The binder covered a mostly β-strand surface on a chemotaxis phosphatase CheX-like domain-containing protein from an Acidobacteriota bacterium. This surface offered exposed backbone for hydrogen bonding and hydrophobic side chains for packing. All structures and binding effects described here were calculated, and none was measured.

Target sequence: MSQTTLAPGLFSEAAQQAARAVFSMMAGMDVDPLEAFEDESPRPFDGVVGLVTFNGAWIGSGMICCREPLACEISSRMLDHSRPAVDAEVLDGMGEIANMVLGNWKEIVETHTGPMTLSIPTVLWAKNFCARLGIRAPWTIQPFMIGDERLEVRVCMKKV

Starting 86-residue minibinder: MKIDVKEEVKKELKKEIKELYKEDPKKYKKKLKKLEKLDFSASVDIDDDGIQATIEFKGIIIDLDDLEDKEEAKEQIKKIVFQQIQ

Folding the sequences together gives this model.
Amino acid sequence: MSQTTLAPGLFSEAAQQAARAVFSMMAGMDVDPLEAFEDESPRPFDGVVGLVTFNGAWIGSGMICCREPLACEISSRMLDHSRPAVDAEVLDGMGEIANMVLGNWKEIVETHTGPMTLSIPTVLWAKNFCARLGIRAPWTIQPFMIGDERLEVRVCMKKV
Amino acid sequence: MKIDVKEEVKKELKKEIKELYKEDPKKYKKKLKKLEKLDFSASVDIDDDGIQATIEFKGIIIDLDDLEDKEEAKEQIKKIVFQQIQ
Repeated sequence: MSQTTLAPGLFSEAAQQAARAVFSMMAGMDVDPLEAFEDESPRPFDGVVGLVTFNGAWIGSGMICCREPLACEISSRMLDHSRPAVDAEVLDGMGEIANMVLGNWKEIVETHTGPMTLSIPTVLWAKNFCARLGIRAPWTIQPFMIGDERLEVRVCMKKV
Repeated sequence: MKIDVKEEVKKELKKEIKELYKEDPKKYKKKLKKLEKLDFSASVDIDDDGIQATIEFKGIIIDLDDLEDKEEAKEQIKKIVFQQIQ
């Protein structure tokens, strides 16, 4: 059992697997992964973020980030009726997507990290903002294209 | 210069919630109760590289940048706080 050293790419590969499964199942949407990368200080973001925290063998946060048009489309597909603008239902939908994608991500990585628990999601909609926990670790960013729109899965994790 | 704006934000939000839901007293009281229960901090920093704001709740830190003045900062803070009491 080697929980002190993780294989390179575990976090991004788990994000690809989780996002593909969840978006197909819950929204009937295909996601196309782009090249993953790490970032020490991600730039401020305009749009919608669904954020969860992880506690246990590792601690940190995970986020699903996208701009408003995609947030509206995701919610529209999940509810099977149109949501043309961000409202409470669109934000609730982003929370549900964050919960499912990052919950699946957690289950995949737990076989290597050890057990963790997942918080209920926090949803944020703002301009020019960064959301984080008070931990110092690099962000692993797995971007996707869903049609012409960009979505990112971001995780910032630290071994306890 | 760092300015604590928590009480200012709460006061302004209470007025806005009252006006928004003046025809729905049950919803008004529910939102007001959630606002009173929300444990958050909010500050505006006016120095050095301009104006920034920080909101913190549930261990989550939200930093806002590229703000023009304190009033814009408060409006963005109120928007984020309002999202958390839905």

In the starting model, the binder's fourth strand paired with the target backbone at Asn128, Cys130 and Arg132, while its third helix lay against target residues Val123 to Ala126. Each variant was compared with the parent, meaning the best design up to that point.

## Variant 1: I62F

I62F was predicted to be deleterious. Ile62, on the binder's fourth strand, had packed against target Leu124 and Phe129. The phenylalanine kept Leu124 but traded Phe129 for Ala131, while binder Ile60 reached target Thr53 and binder Ile80 reached Leu124. These additions did not rescue the variant, perhaps because a flat ring fitted less well than a compact, branched side chain.

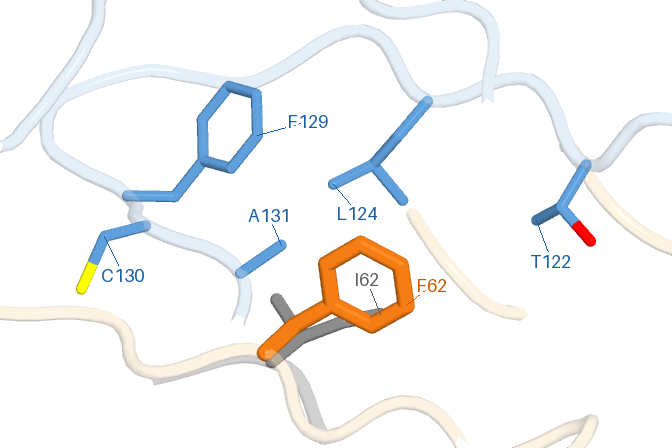
I62F near target Leu124, Phe129 and Ala131, with the old side chain gray, the new one orange and target residues blue. Dashes in these pictures mark polar contacts in a single prediction; the text counts only contacts that most of the models share.

## Variant 2: Q84Y

The prediction for Q84Y was strongly deleterious. Gln84, on the binder's third helix, had hydrogen-bonded to the backbone of target Val123. Tyrosine lost that bond and only grazed target Thr122, and binder Lys79 came away from target Trp125. The bulky ring probably could not place a polar group where the glutamine amide had been.

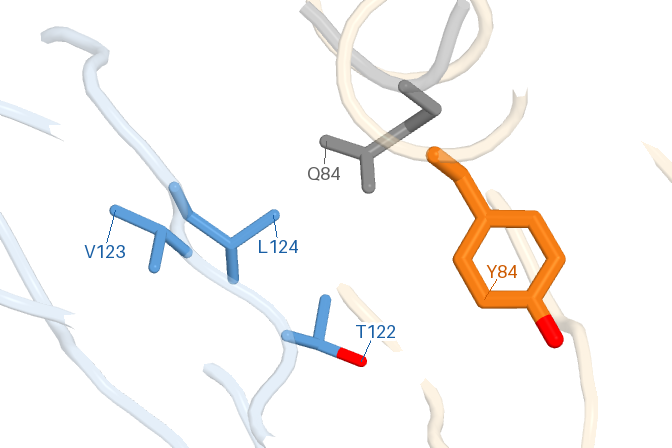
Q84Y beside target Thr122, Val123 and Leu124.

## Variant 3: I62D

I62D was predicted to be highly deleterious. Where the binder's isoleucine had rested on target Leu124 and Phe129, there was now a short, charged side chain, and the complex could not be modelled reliably. The likely cause was the cost of stripping water from a carboxylate against nonpolar neighbours.

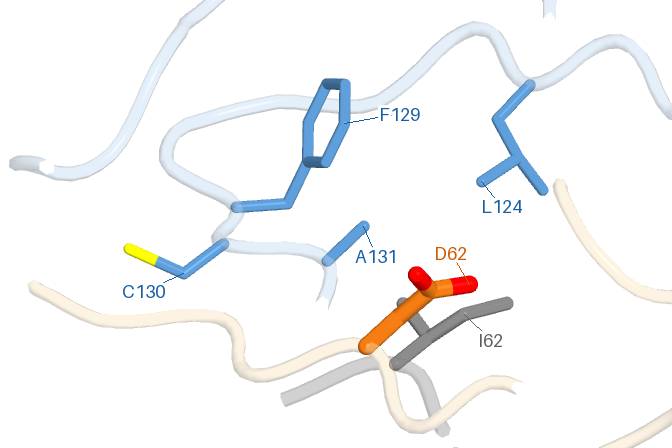
I62D with target Leu124, Phe129 and Ala131.

## Variant 4: I60L

I60L came out neutral in the prediction, so the parent was retained. Like Ile60 on the binder's fourth strand, leucine packed on target Leu51 and Thr122, and it also reached Leu133. Binder Ile62 picked up target Ala131 and binder Gln83 picked up target Leu91, while binder Asp65 lost one hydrogen bond to target Asn128. The site appeared to accept either branching pattern at this size.

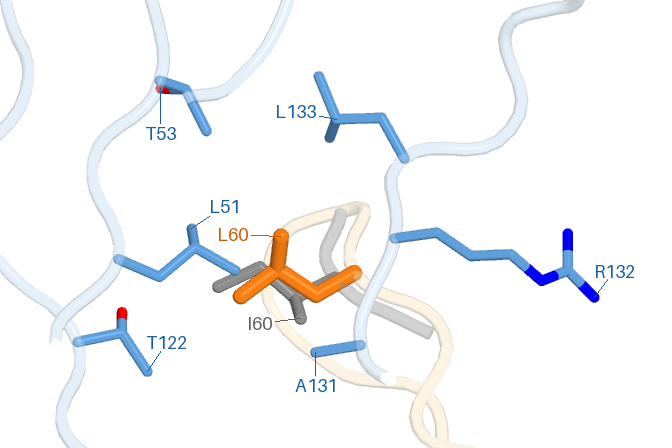
I60L among target Leu51, Thr122 and Leu133.

## Variant 5: I60E

A strongly deleterious effect was predicted for I60E. The binder's isoleucine had covered target Leu51 and Thr122, but with glutamate no dependable binding arrangement emerged. Putting a charge against this largely nonpolar patch probably cost both packing and hydration.

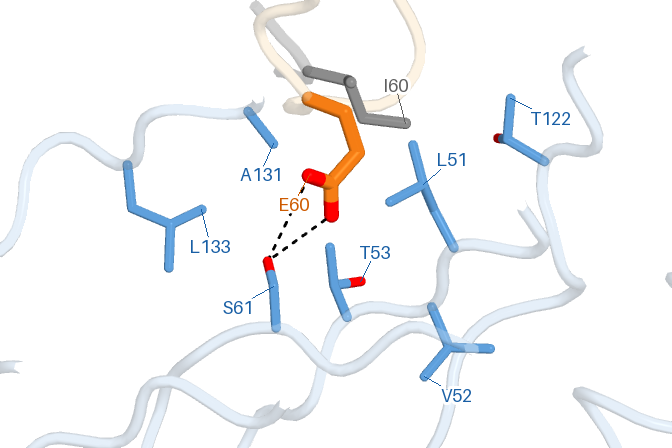
I60E near target Leu51, Thr122 and Leu133.

## Variant 6: I61Q

I61Q was predicted to be deleterious. Binder Ile61 had paired its backbone with target Arg132 and packed against that residue. Glutamine preserved both interactions and added a hydrogen bond to Arg132, so the contacts did not explain the decline. One possibility is that β-branched isoleucine held the strand in shape better, while an exposed hydrogen bond gained little over bonding to water.

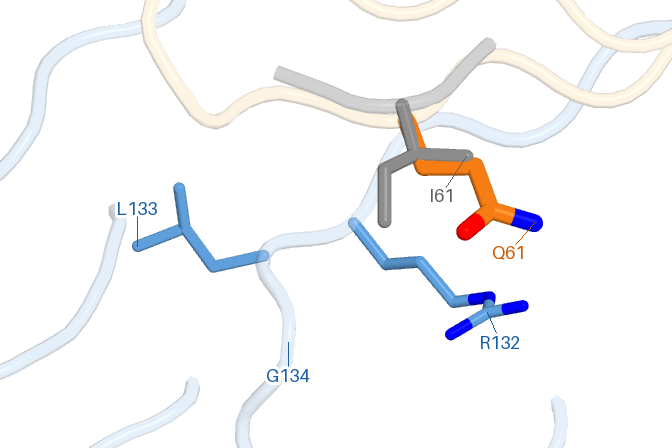
I61Q alongside target Arg132, Leu133 and Gly134.

## Variant 7: I60S

For I60S, the predicted effect was severely deleterious. Serine removed most of the binder side chain that had packed on target Leu51 and Thr122, and the binder's placement became uncertain. Since serine is uncharged, this suggested that avoiding a charge was not enough. The position seemed to need the hydrophobic bulk that isoleucine and leucine both supplied.

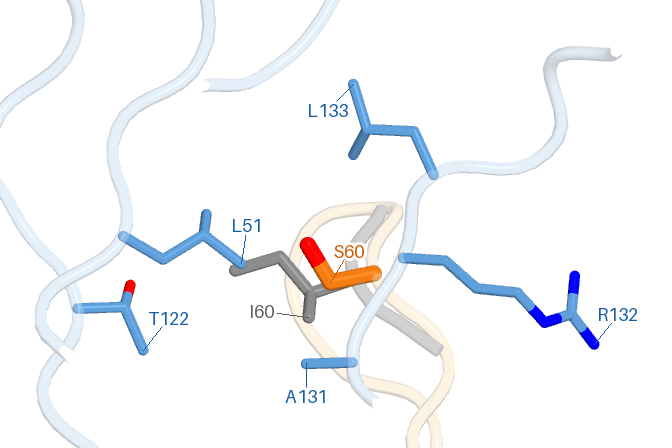
I60S laid onto the parent's pose, near target Leu51, Thr122 and Leu133.

## Variant 8: D63T

D63T was predicted to be beneficial and became the new parent. Asp63, on the binder's fourth strand, had made a backbone pairing with target Cys130 and a salt bridge with target Arg132. Threonine kept the pairing and gave up the salt bridge, while binder Lys58 gained a hydrogen bond to target Thr122. Threonine favors β-strands much more than aspartate does, so a steadier strand may have outweighed the lost charge pair.

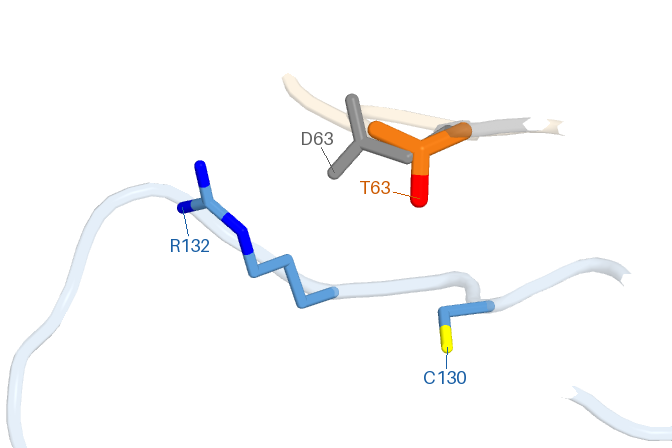
D63T next to target Cys130 and Arg132.

## Variant 9: F57Y

Added to the D63T parent, F57Y was predicted to be neutral and was not kept. Both rings packed on target Thr122 from the binder's third strand. The added hydroxyl found no steady partner on the target, which suggested that the ring itself provided the contact.

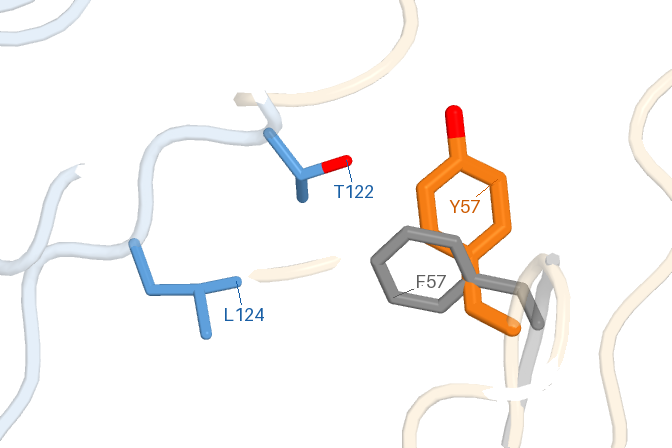
F57Y with target Thr122 and Leu124.

## Variant 10: K31R

The modelled effect of K31R was neutral, leaving the parent unchanged. Neither lysine nor arginine at this position on the binder's second helix made lasting contact with the target. The swap also preserved the positive charge, so there was little for the interface to respond to.

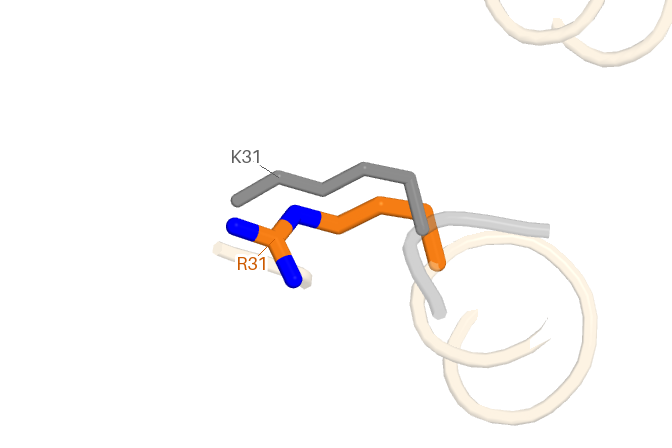
K31R, with no target residue close enough to be drawn.

## Variant 11: Q84I

Q84I was predicted to be strongly deleterious. Isoleucine could not make binder Gln84's side-chain hydrogen bond to the target Val123 backbone, and it only brushed Thr122 and Leu124. Binder Phe57, Lys58 and Ile60 all lost their hold on target Thr122.

New hydrogen bonds from binder Gly59, Asp66 and Lys79 to target Gly134, Asn128 and Trp125, respectively, did not compensate. Together with Q84Y, this suggested that the glutamine helped set the binder's position on the target.

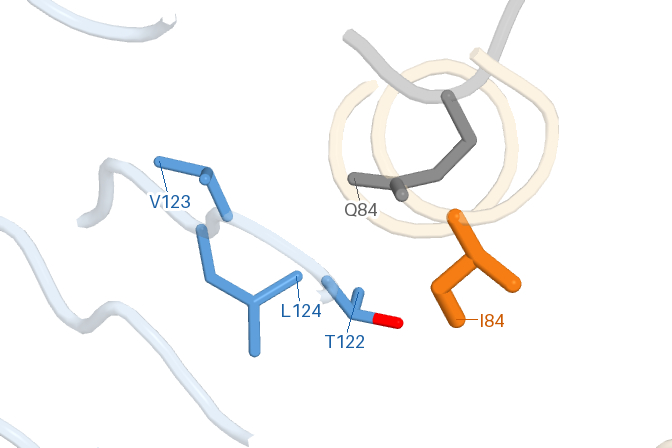
Q84I facing target Thr122, Val123 and Leu124.

## Variant 12: K34R

K34R had a neutral predicted effect and was set aside. This residue also sat on the binder's second helix, without steady target contact before or after the mutation. Exchanging one long, basic side chain for another away from the interface apparently mattered little.

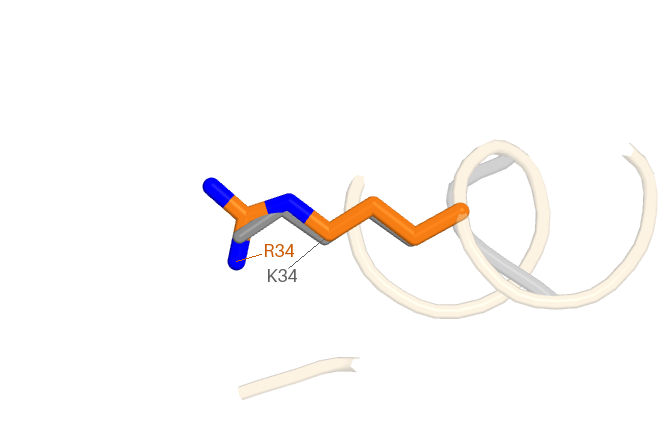
K34R, too far from the target for any of its residues to be shown.

## Variant 13: D65Y

The prediction for D65Y was beneficial, and the parent now carried both D63T and D65Y. In the previous parent, Asp65 on the binder's fourth strand had engaged the target only through backbone pairing with Asn128. Tyrosine kept that pairing and packed on target Pro44, Asn128 and Cys130. Its backbone made a further hydrogen bond to Asn128, and binder Asp66 also bonded to that residue. The ring probably helped by covering surface that the small aspartate had left open.

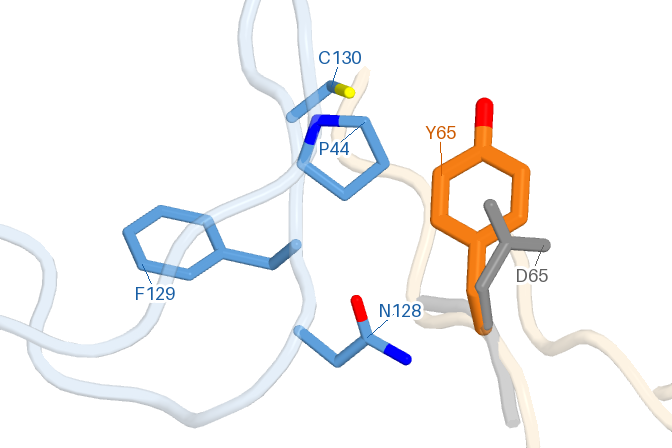
D65Y by target Pro44, Asn128 and Cys130.

## Variant 14: L64F

On this new parent, L64F was predicted to be neutral and was not carried forward. Leu64, on the binder's fourth strand, had only skimmed target residues Ala126 to Phe129. Phenylalanine packed on Ala126 and Phe129, while binder Ile62 regained contact with Phe129 and binder Ile80 reached target Leu124. The contacts did not reveal why this extra packing brought no net gain.

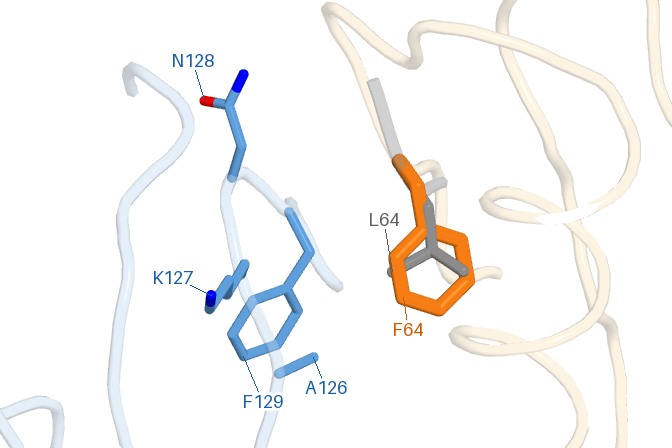
L64F near target Ala126 and Phe129.

## Variant 15: I62E

I62E was computed to be highly deleterious. Binder Ile62 had packed on target Leu124 in this parent, and with glutamate there was no trustworthy model of the complex. The side chain was longer than aspartate yet fared similarly, which pointed to charge in a nonpolar setting as the shared problem.

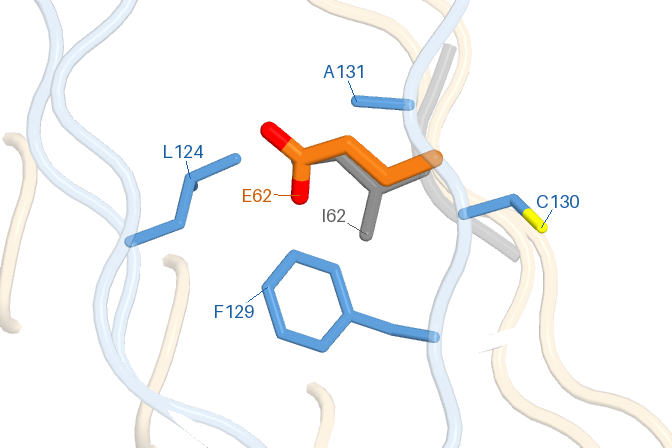
I62E with target Leu124, Phe129 and Ala131.

## Variant 16: Y65F

Y65F was neutral in the calculations, so tyrosine stayed. Phenylalanine on the binder strand reproduced the packing on target Pro44, Asn128 and Cys130, along with both backbone-mediated hydrogen bonds to Asn128. Because only the hydroxyl was removed, the earlier predicted gain from D65Y probably did not depend on that group.

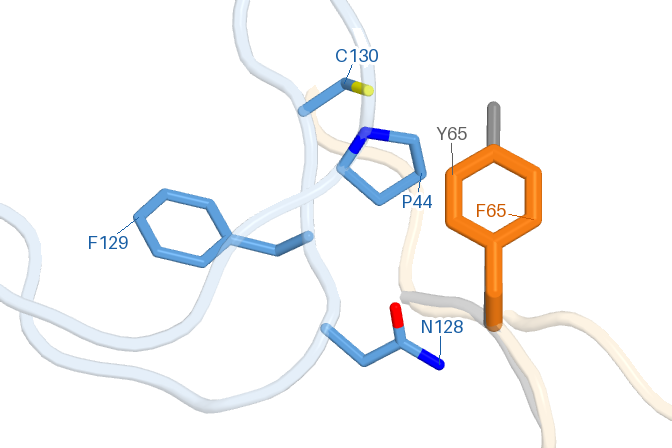
Y65F against target Pro44, Asn128 and Cys130.

## Variant 17: G59S

G59S was predicted to be neutral and was not adopted. Gly59, in the loop before the binder's fourth strand, had made only glancing contact with target Arg132, Leu133 and Gly134, and serine did the same. The loop evidently had room for a small side chain but gained nothing from it.

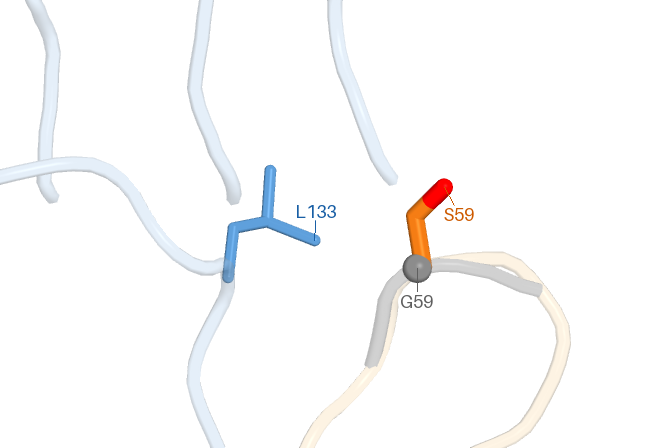
G59S near target Leu133.

## What the predictions favored

The best design carried D63T and D65Y. It was predicted to be a large improvement on the starting binder, and its interface was modelled with confidence.

Final sequence: MKIDVKEEVKKELKKEIKELYKEDPKKYKKKLKKLEKLDFSASVDIDDDGIQATIEFKGIIITLYDLEDKEEAKEQIKKIVFQQIQ

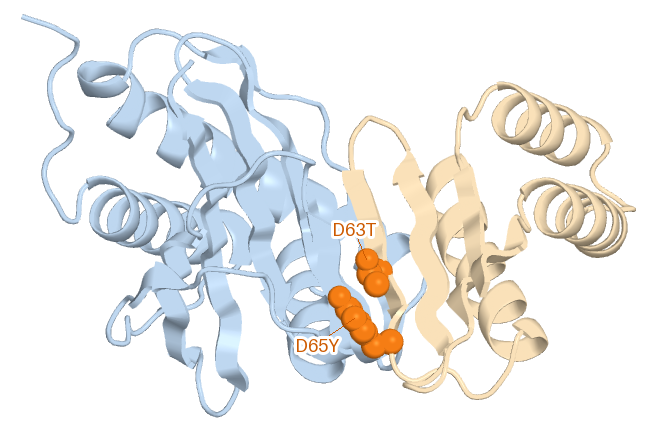
The final complex, with the target pale blue, the binder pale orange and the side chains that differ from the start as orange spheres.

The predictions favored a binder strand whose positions 61, 63 and 65 paired with the backbone of target Arg132, Cys130 and Asn128. Isoleucine was preferred to glutamine at 61 and threonine to aspartate at 63, even though the alternatives offered extra polar contacts. Position 65 favored an aromatic ring, tyrosine or phenylalanine, over target Pro44, Asn128 and Cys130.

For the hydrophobic patch, the models favored isoleucine or leucine at binder position 60, against target Leu51 and Thr122, and isoleucine at 62, against target Leu124. On the helix, they favored Gln84 bonding to the target Val123 backbone. Binder Ile80 and Gln83 also contacted target Ala126 and Trp125, respectively, but were never varied. The conservative swaps at binder positions 31, 34, 57, 59 and 64 made little difference.

The changes to avoid, according to the predictions, were acidic residues at binder positions 60 or 62, serine at 60, tyrosine or isoleucine at 84 and, less severely, phenylalanine at 62 or glutamine at 61.